# Side-chain edits to a minibinder against a Bacillota GRAM domain-containing protein

## The starting interface

The starting design is a 70-residue minibinder that lays two helices against its target, a GRAM domain-containing protein from Bacillota. Nothing here is assayed: all structures and effects on binding are model predictions.

Target sequence: MKSFVCSLCHNGILGGGLYLDSQSLTYKANKLTVDKKYRNLVLPMQEIKEISWKWVVFPIATVNMKNGELYKFVIFNKSRFAKWFQEYSR

Starting design: NEEEKREHFEDMMSAAKRAVRRHRRTSGSPEKLRALKRAIYQAFLDNEDLIGPSQAVIAKEFLKKVARLN

This is the structural model for those sequences.
Amino acid sequence: MKSFVCSLCHNGILGGGLYLDSQSLTYKANKLTVDKKYRNLVLPMQEIKEISWKWVVFPIATVNMKNGELYKFVIFNKSRFAKWFQEYSR
Amino acid sequence: NEEEKREHFEDMMSAAKRAVRRHRRTSGSPEKLRALKRAIYQAFLDNEDLIGPSQAVIAKEFLKKVARLN
């Protein structure tokens, strides 16, 4: 399992941890004031269709789910995240 | 754990330094400079629990430099 500091882009910028293994990509919010659905967001690897990137101040990943849902994360180390995402997607 | 917190700190610090260098290379607007400062400050504030105390001291000094950017 690999961990990354991140922020979820959902009604503002919500700091948290992003955890990656072969089964899932999991976001855990730093604060309990975050809406319950987004405090612990589990995205199964096999349900992720693709990840696209853009840059503003920091890299922003858009995780596109097979069911059409989109989740946006600020990921501070894009290259380290992309490396392990590829490794765990095999 | 402490190694994980160190890695989180390095990720954020490297990203913030890259963002500052990018701003310096462009003729950015005052609005873009404010957005840069806000984004960097907010990143460290929102994630203070994911870095260690010694890293927090270093981050504080870096944020002082960011506040002085023109």

On helix 1, binder E4 and H8 hydrogen-bond to target S3, while binder E7 and D11 form salt bridges with target R80. Binder M12, A15, A39, A43 and L50 cover a hydrophobic patch of target V5, V57, F58 and F76, and binder R22 rests on target W55. On helix 2, binder D46 and N47 hydrogen-bond to target N30.

Each trial edits the reference, the best design so far, and is compared with it.

## Helix 2 beside target N30

Trial 1 changes D to A at position 46, which is predicted to strengthen binding. The hydrogen bond to target N30 uses the binder's backbone, so it survives. Binder N47 gains hydrogen bonds to target S7 and the C6 backbone, and binder L50 reaches target G16. Removing a carboxylate, which is costly to shield from water, may let the helix settle. This variant becomes the reference.

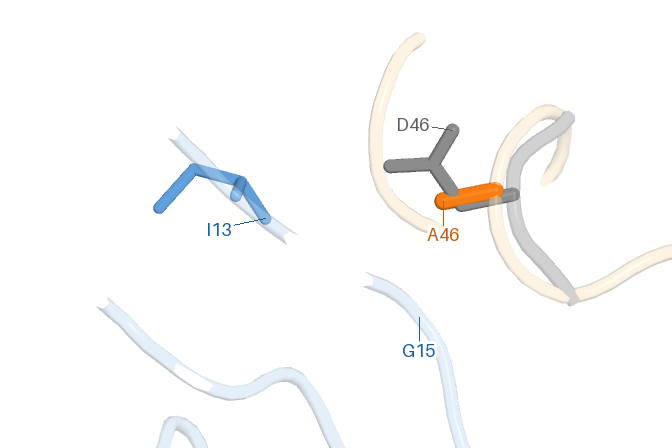
D to A at binder position 46 near target I13 and G15, with the old side chain gray, the new one orange and target residues blue. Throughout, dashed lines are the polar contacts of just the one model drawn; the discussion ignores those that don't recur across predictions.

Trial 2 changes A to L at position 46, and the predicted binding holds steady. Leucine keeps the backbone bond and adds packing on target I13, but binder N47 loses its newly gained hydrogen bonds. Gain and loss may cancel, and alanine stays.

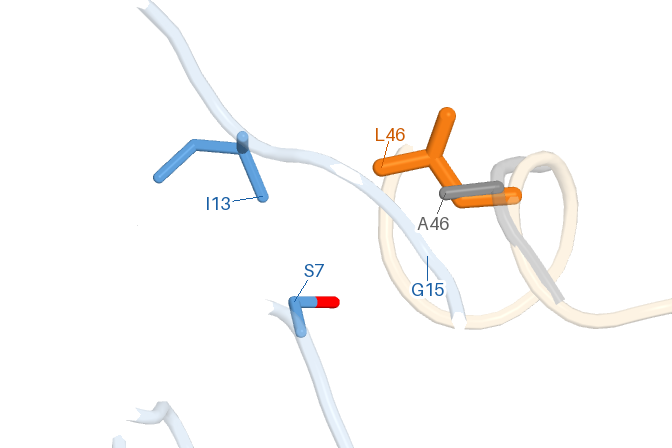
A to L at binder position 46, with target S7, I13 and G15.

## The hydrophobic patch and its margins

Trial 3 combines R to H at position 22, A to N at 35 and A to F at 43. The modelled variant performs worse than the reference. Binder H22 still lies on target W55, while N35 loses alanine's faint contact with target V57. Binder F43 extends beyond target F58 and F76 to S7, I13 and V74. The ring may be too bulky despite its wider reach, but no edit is isolated.

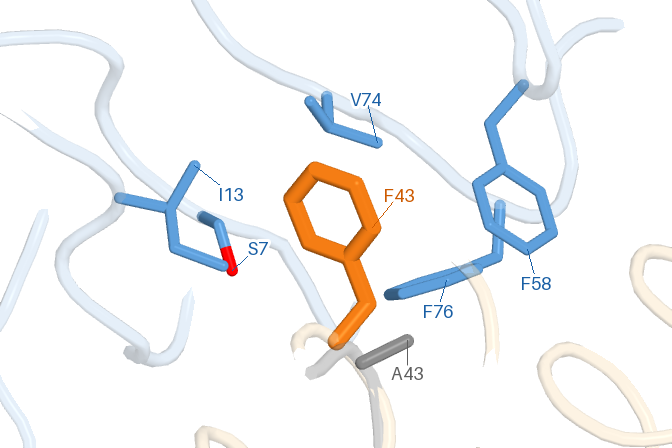
A to F at binder position 43, with target S7, I13, F58, V74 and F76.

Trial 4 introduces M to F at position 12, and the target is expected to find this a looser partner. Methionine spans target V5 and F76, whereas phenylalanine holds only F76. A flexible, unbranched chain probably fits between them better than a rigid ring.

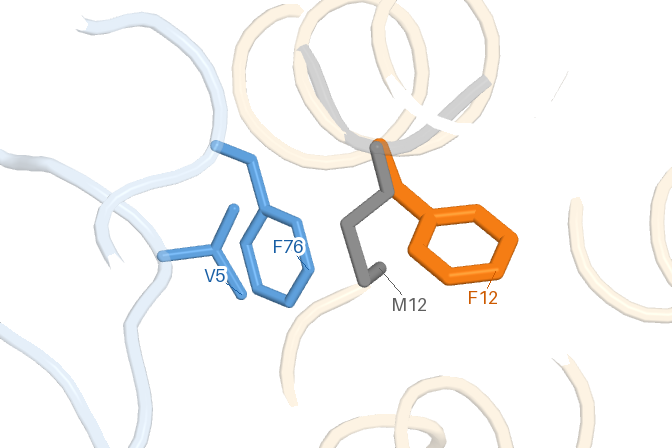
M to F at binder position 12, with target V5 and F76.

In trial 5, R to Y at position 22 is expected to leave binding as it is. Both residues pack on target W55, plausibly because either a guanidinium group or an aromatic ring can lie against tryptophan. Arginine is retained.

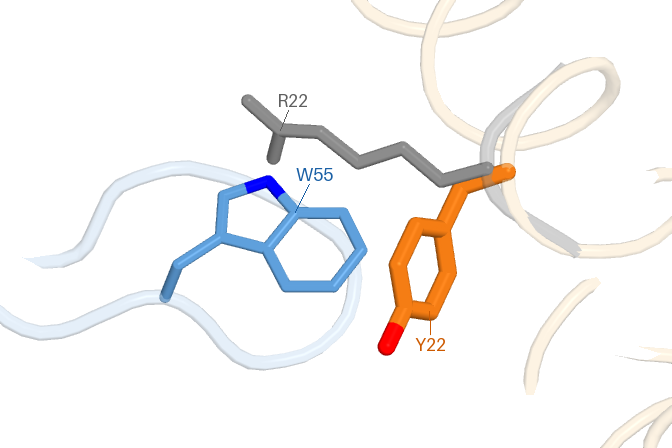
R to Y at binder position 22, with target W55.

## Helix 1 and the strand around target S3

When trial 6 applies H to Q at position 8, predicted binding stays about the same. Glutamine keeps the packing on target F4 and V5 but drops the hydrogen bond to S3, and binder D11 loses its salt bridge to target R80. Neither bond seems indispensable here. The edit is not kept.

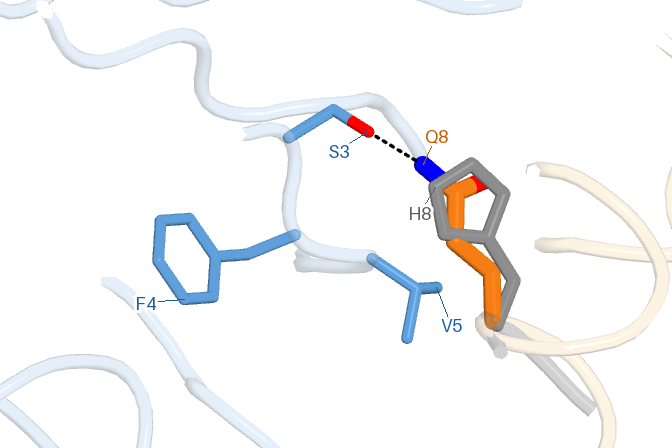
H to Q at binder position 8, with target S3, F4 and V5.

## Around target F58 and F76

Trial 7 changes A to K at position 16, which is predicted to weaken binding sharply. Both residues only graze target F58, but binder A39 loses its packing on that ring and binder N47 its bond to the target C6 backbone. A long, charged chain beside the hydrophobic patch may disturb how the helices sit, although the direct contacts do not explain so large a loss.

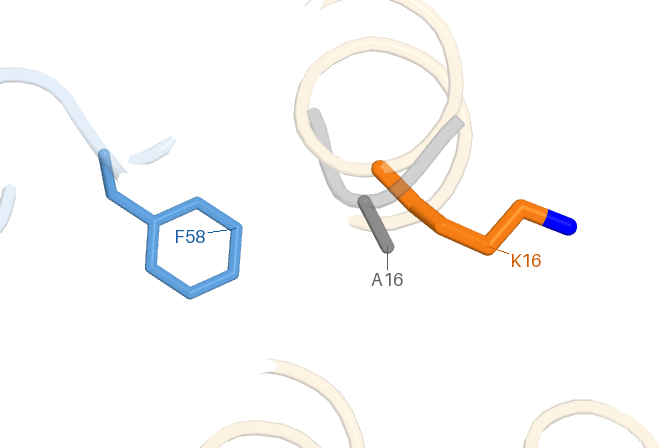
A to K at binder position 16, with target F58.

Trial 8 combines E to P at position 4, A to Q at 39 and A to I at 43. The computed verdict is much weaker binding. Binder P4 leaves target S3, binder Q39 keeps target V57 but loses F58, and binder I43 adds target V74. The target's R80 also loses its salt bridge with binder D11. Proline could distort helix 1 and the larger residues could crowd the patch, but these effects cannot be separated.

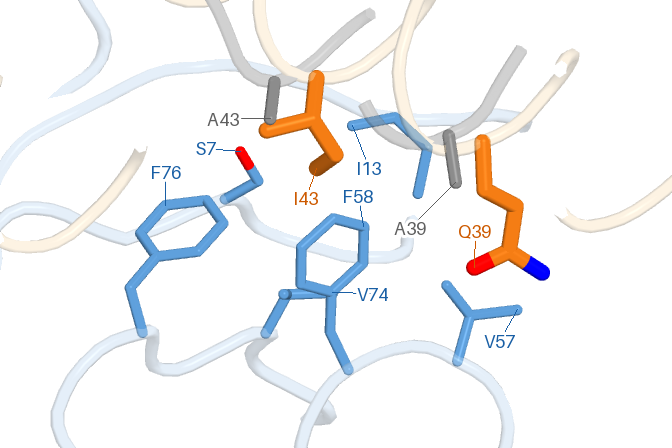
A to I at binder position 43 and A to Q at 39, with target S7, I13, V57, F58, V74 and F76.

Trial 9 makes A to F at position 15, R to A at 22 and N to S at 47. This variant is predicted to perform far worse than the reference. The binder shifts on the target: F15 trades target F58 for P59, A22 leaves target W55, and M12 loses target V5 and F76. Binder S47 still touches V5 but makes none of asparagine's hydrogen bonds to target C6, S7, G16 and N30. Losing this network and adding bulk at 15 are both plausible causes.

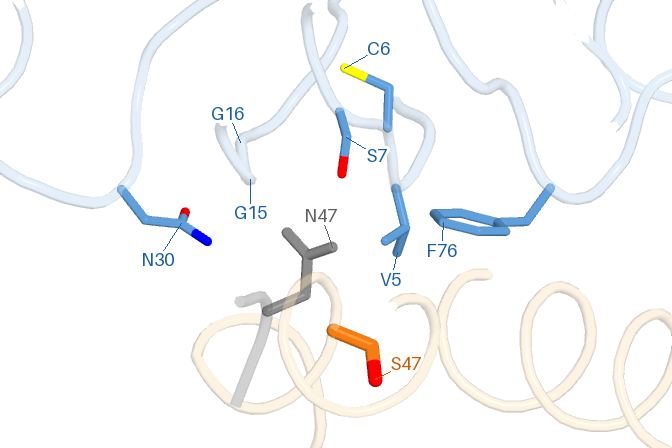
N to S at binder position 47, with target V5, C6, S7, G15, G16, N30 and F76.

## Along helix 1

With H to E at position 8 in trial 10, the target is expected to find the binder a looser partner. Glutamate keeps target V5 but loses S3 and F4, and binder E7 loses its salt bridge to target R80. Since glutamine is tolerated without the S3 bond, the likelier problem is another negative charge near binder E4, E7 and D11.

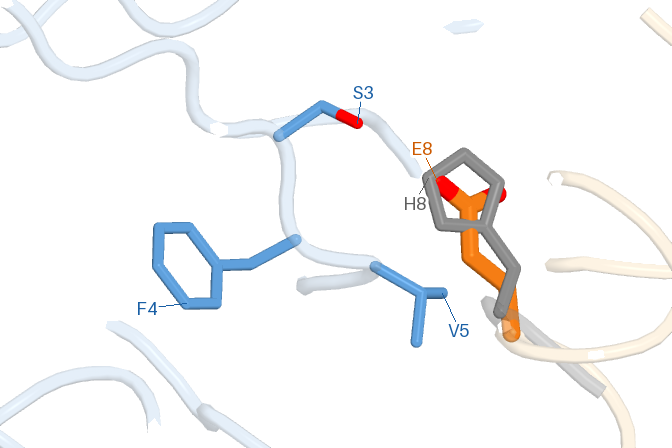
H to E at binder position 8, with target S3, F4 and V5.

Trial 11 combines M to L at position 12, A to R at 16 and R to N at 22, and is expected to weaken binding greatly. Binder L12 keeps target V5 but loses F76, R16 makes no lasting target contact, and N22 stays on target W55. Binder N47 loses its bonds to target C6 and S7. The result echoes lysine at 16, though the other edits may contribute.

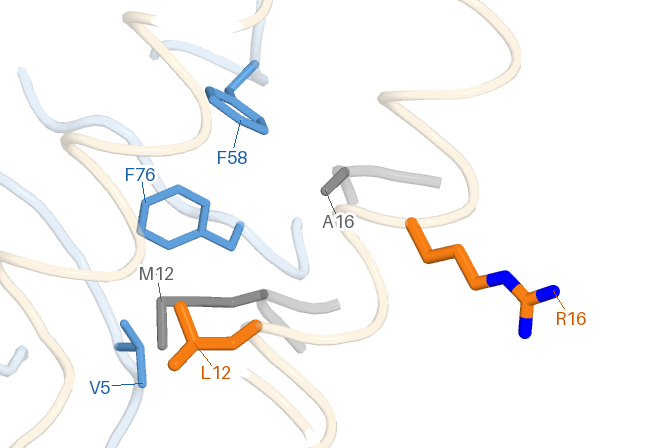
M to L at binder position 12 and A to R at 16, with target V5, F58 and F76.

## The periphery of the interface

When trial 12 applies D to S at position 49 on helix 2, binding should strengthen, according to the prediction. Aspartate has no lasting target contact and serine merely brushes target N30, so contacts explain little. As at position 46, shedding a carboxylate near N30 may help. This variant becomes the reference.

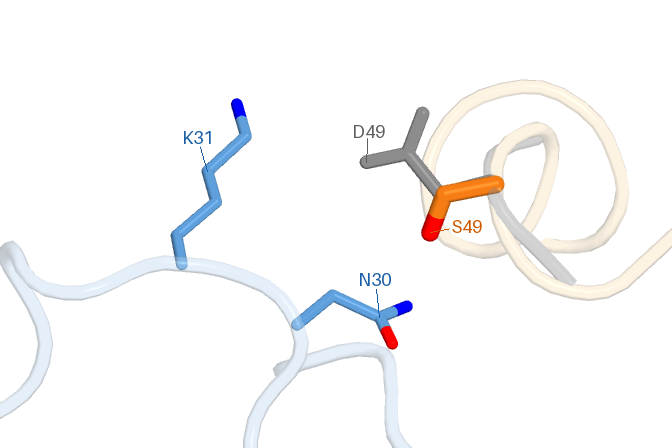
D to S at binder position 49, with target N30 and K31.

Trial 13 changes A to S at position 16, which is predicted to leave binding essentially unchanged. Serine grazes target F58 just as alanine does. Set against lysine, this suggests that a small, uncharged residue fits even when polar. The reference stands.

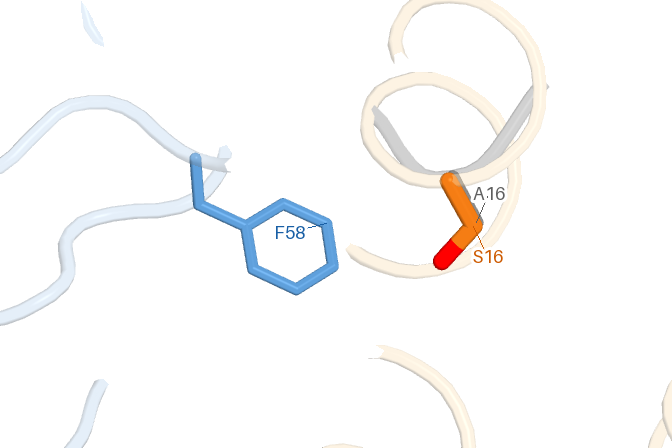
A to S at binder position 16, with target F58.

Trial 14 changes L to I at position 69, and computed binding is again steady. Neither isomer engages the target from this loop at the binder's C terminus, so leucine stays.

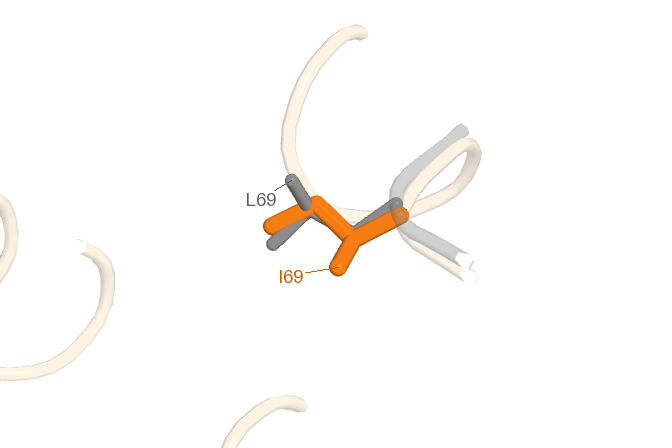
L to I at binder position 69, with no target residue close enough to be drawn.

## Helix 1 at target V5, and the binder's tail

Trial 15 combines H to N at position 8, A to S at 16 and N to Q at 70. The modelled variant performs better than the reference. Binder N8 keeps target V5 while giving up S3 and F4, S16 still grazes target F58, and position 70 stays clear of the target. Serine alone is neutral, so position 8 is a plausible source, but it is not isolated and the contacts do not explain the gain. All three edits are carried forward.

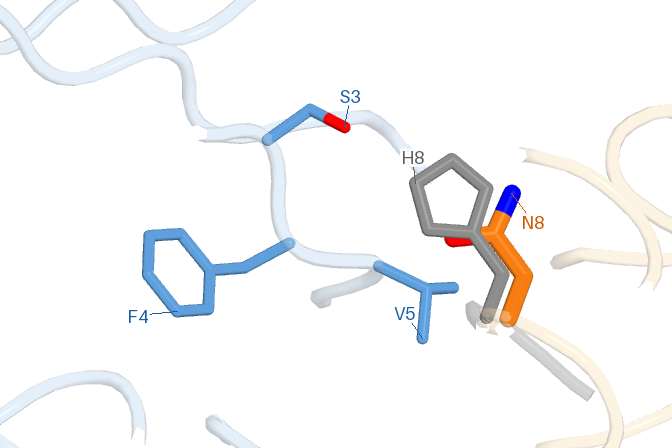
H to N at binder position 8, with target S3, F4 and V5.

Trial 16 introduces N to L at position 8, which is expected to give the target a looser partner. Leucine adds packing on target F4, but binder E7 loses its salt bridge to target R80, M12 leaves target V5, and N47 loses its bond to target C6. This hydrophobic side chain may unsettle the surrounding interface, and asparagine is retained.

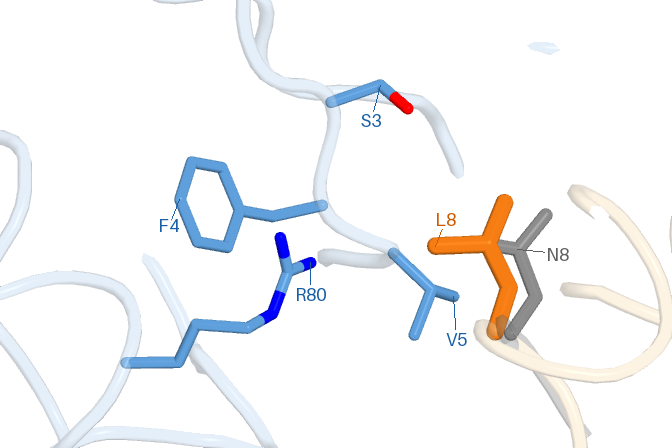
N to L at binder position 8, with target S3, F4, V5 and R80.

## The resulting design and what the target favors

The best design comes from trial 15. It carries N8, S16, A46, S49 and Q70, and is predicted to bind far better than the start, with a confidently modelled interface.

Final sequence: NEEEKRENFEDMMSASKRAVRRHRRTSGSPEKLRALKRAIYQAFLANESLIGPSQAVIAKEFLKKVARLQ

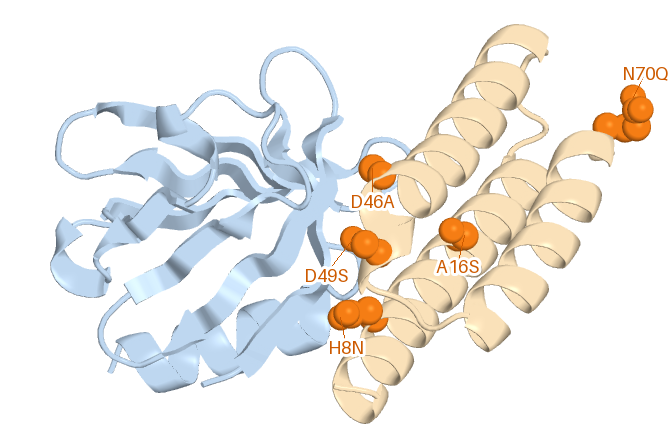
The whole final complex, with the target pale blue, the binder pale orange and side chains that differ from the start as orange spheres.

The predictions favor a close fit over the target's V5, V57, F58 and F76, with flexible methionine at binder position 12 and alanines at 15, 39 and 43. Enlarging those alanines fares poorly, though only combined edits test this. Around the patch, the favored design has binder N47 hydrogen-bonding to target C6, S7, G16 and N30, L50 packing beside it, and E7 and D11 pairing with target R80. Either arginine or tyrosine at 22 suits target W55.

Elsewhere on the binder, the predictions favor a neutral polar residue at 8, a small one at 16, and uncharged residues at 46 and 49. They disfavor glutamate or leucine at 8, phenylalanine at 12, long basic chains at 16 and aspartate beside target N30. Added packing alone brings no reliable predicted gain, particularly when existing polar contacts are lost with it.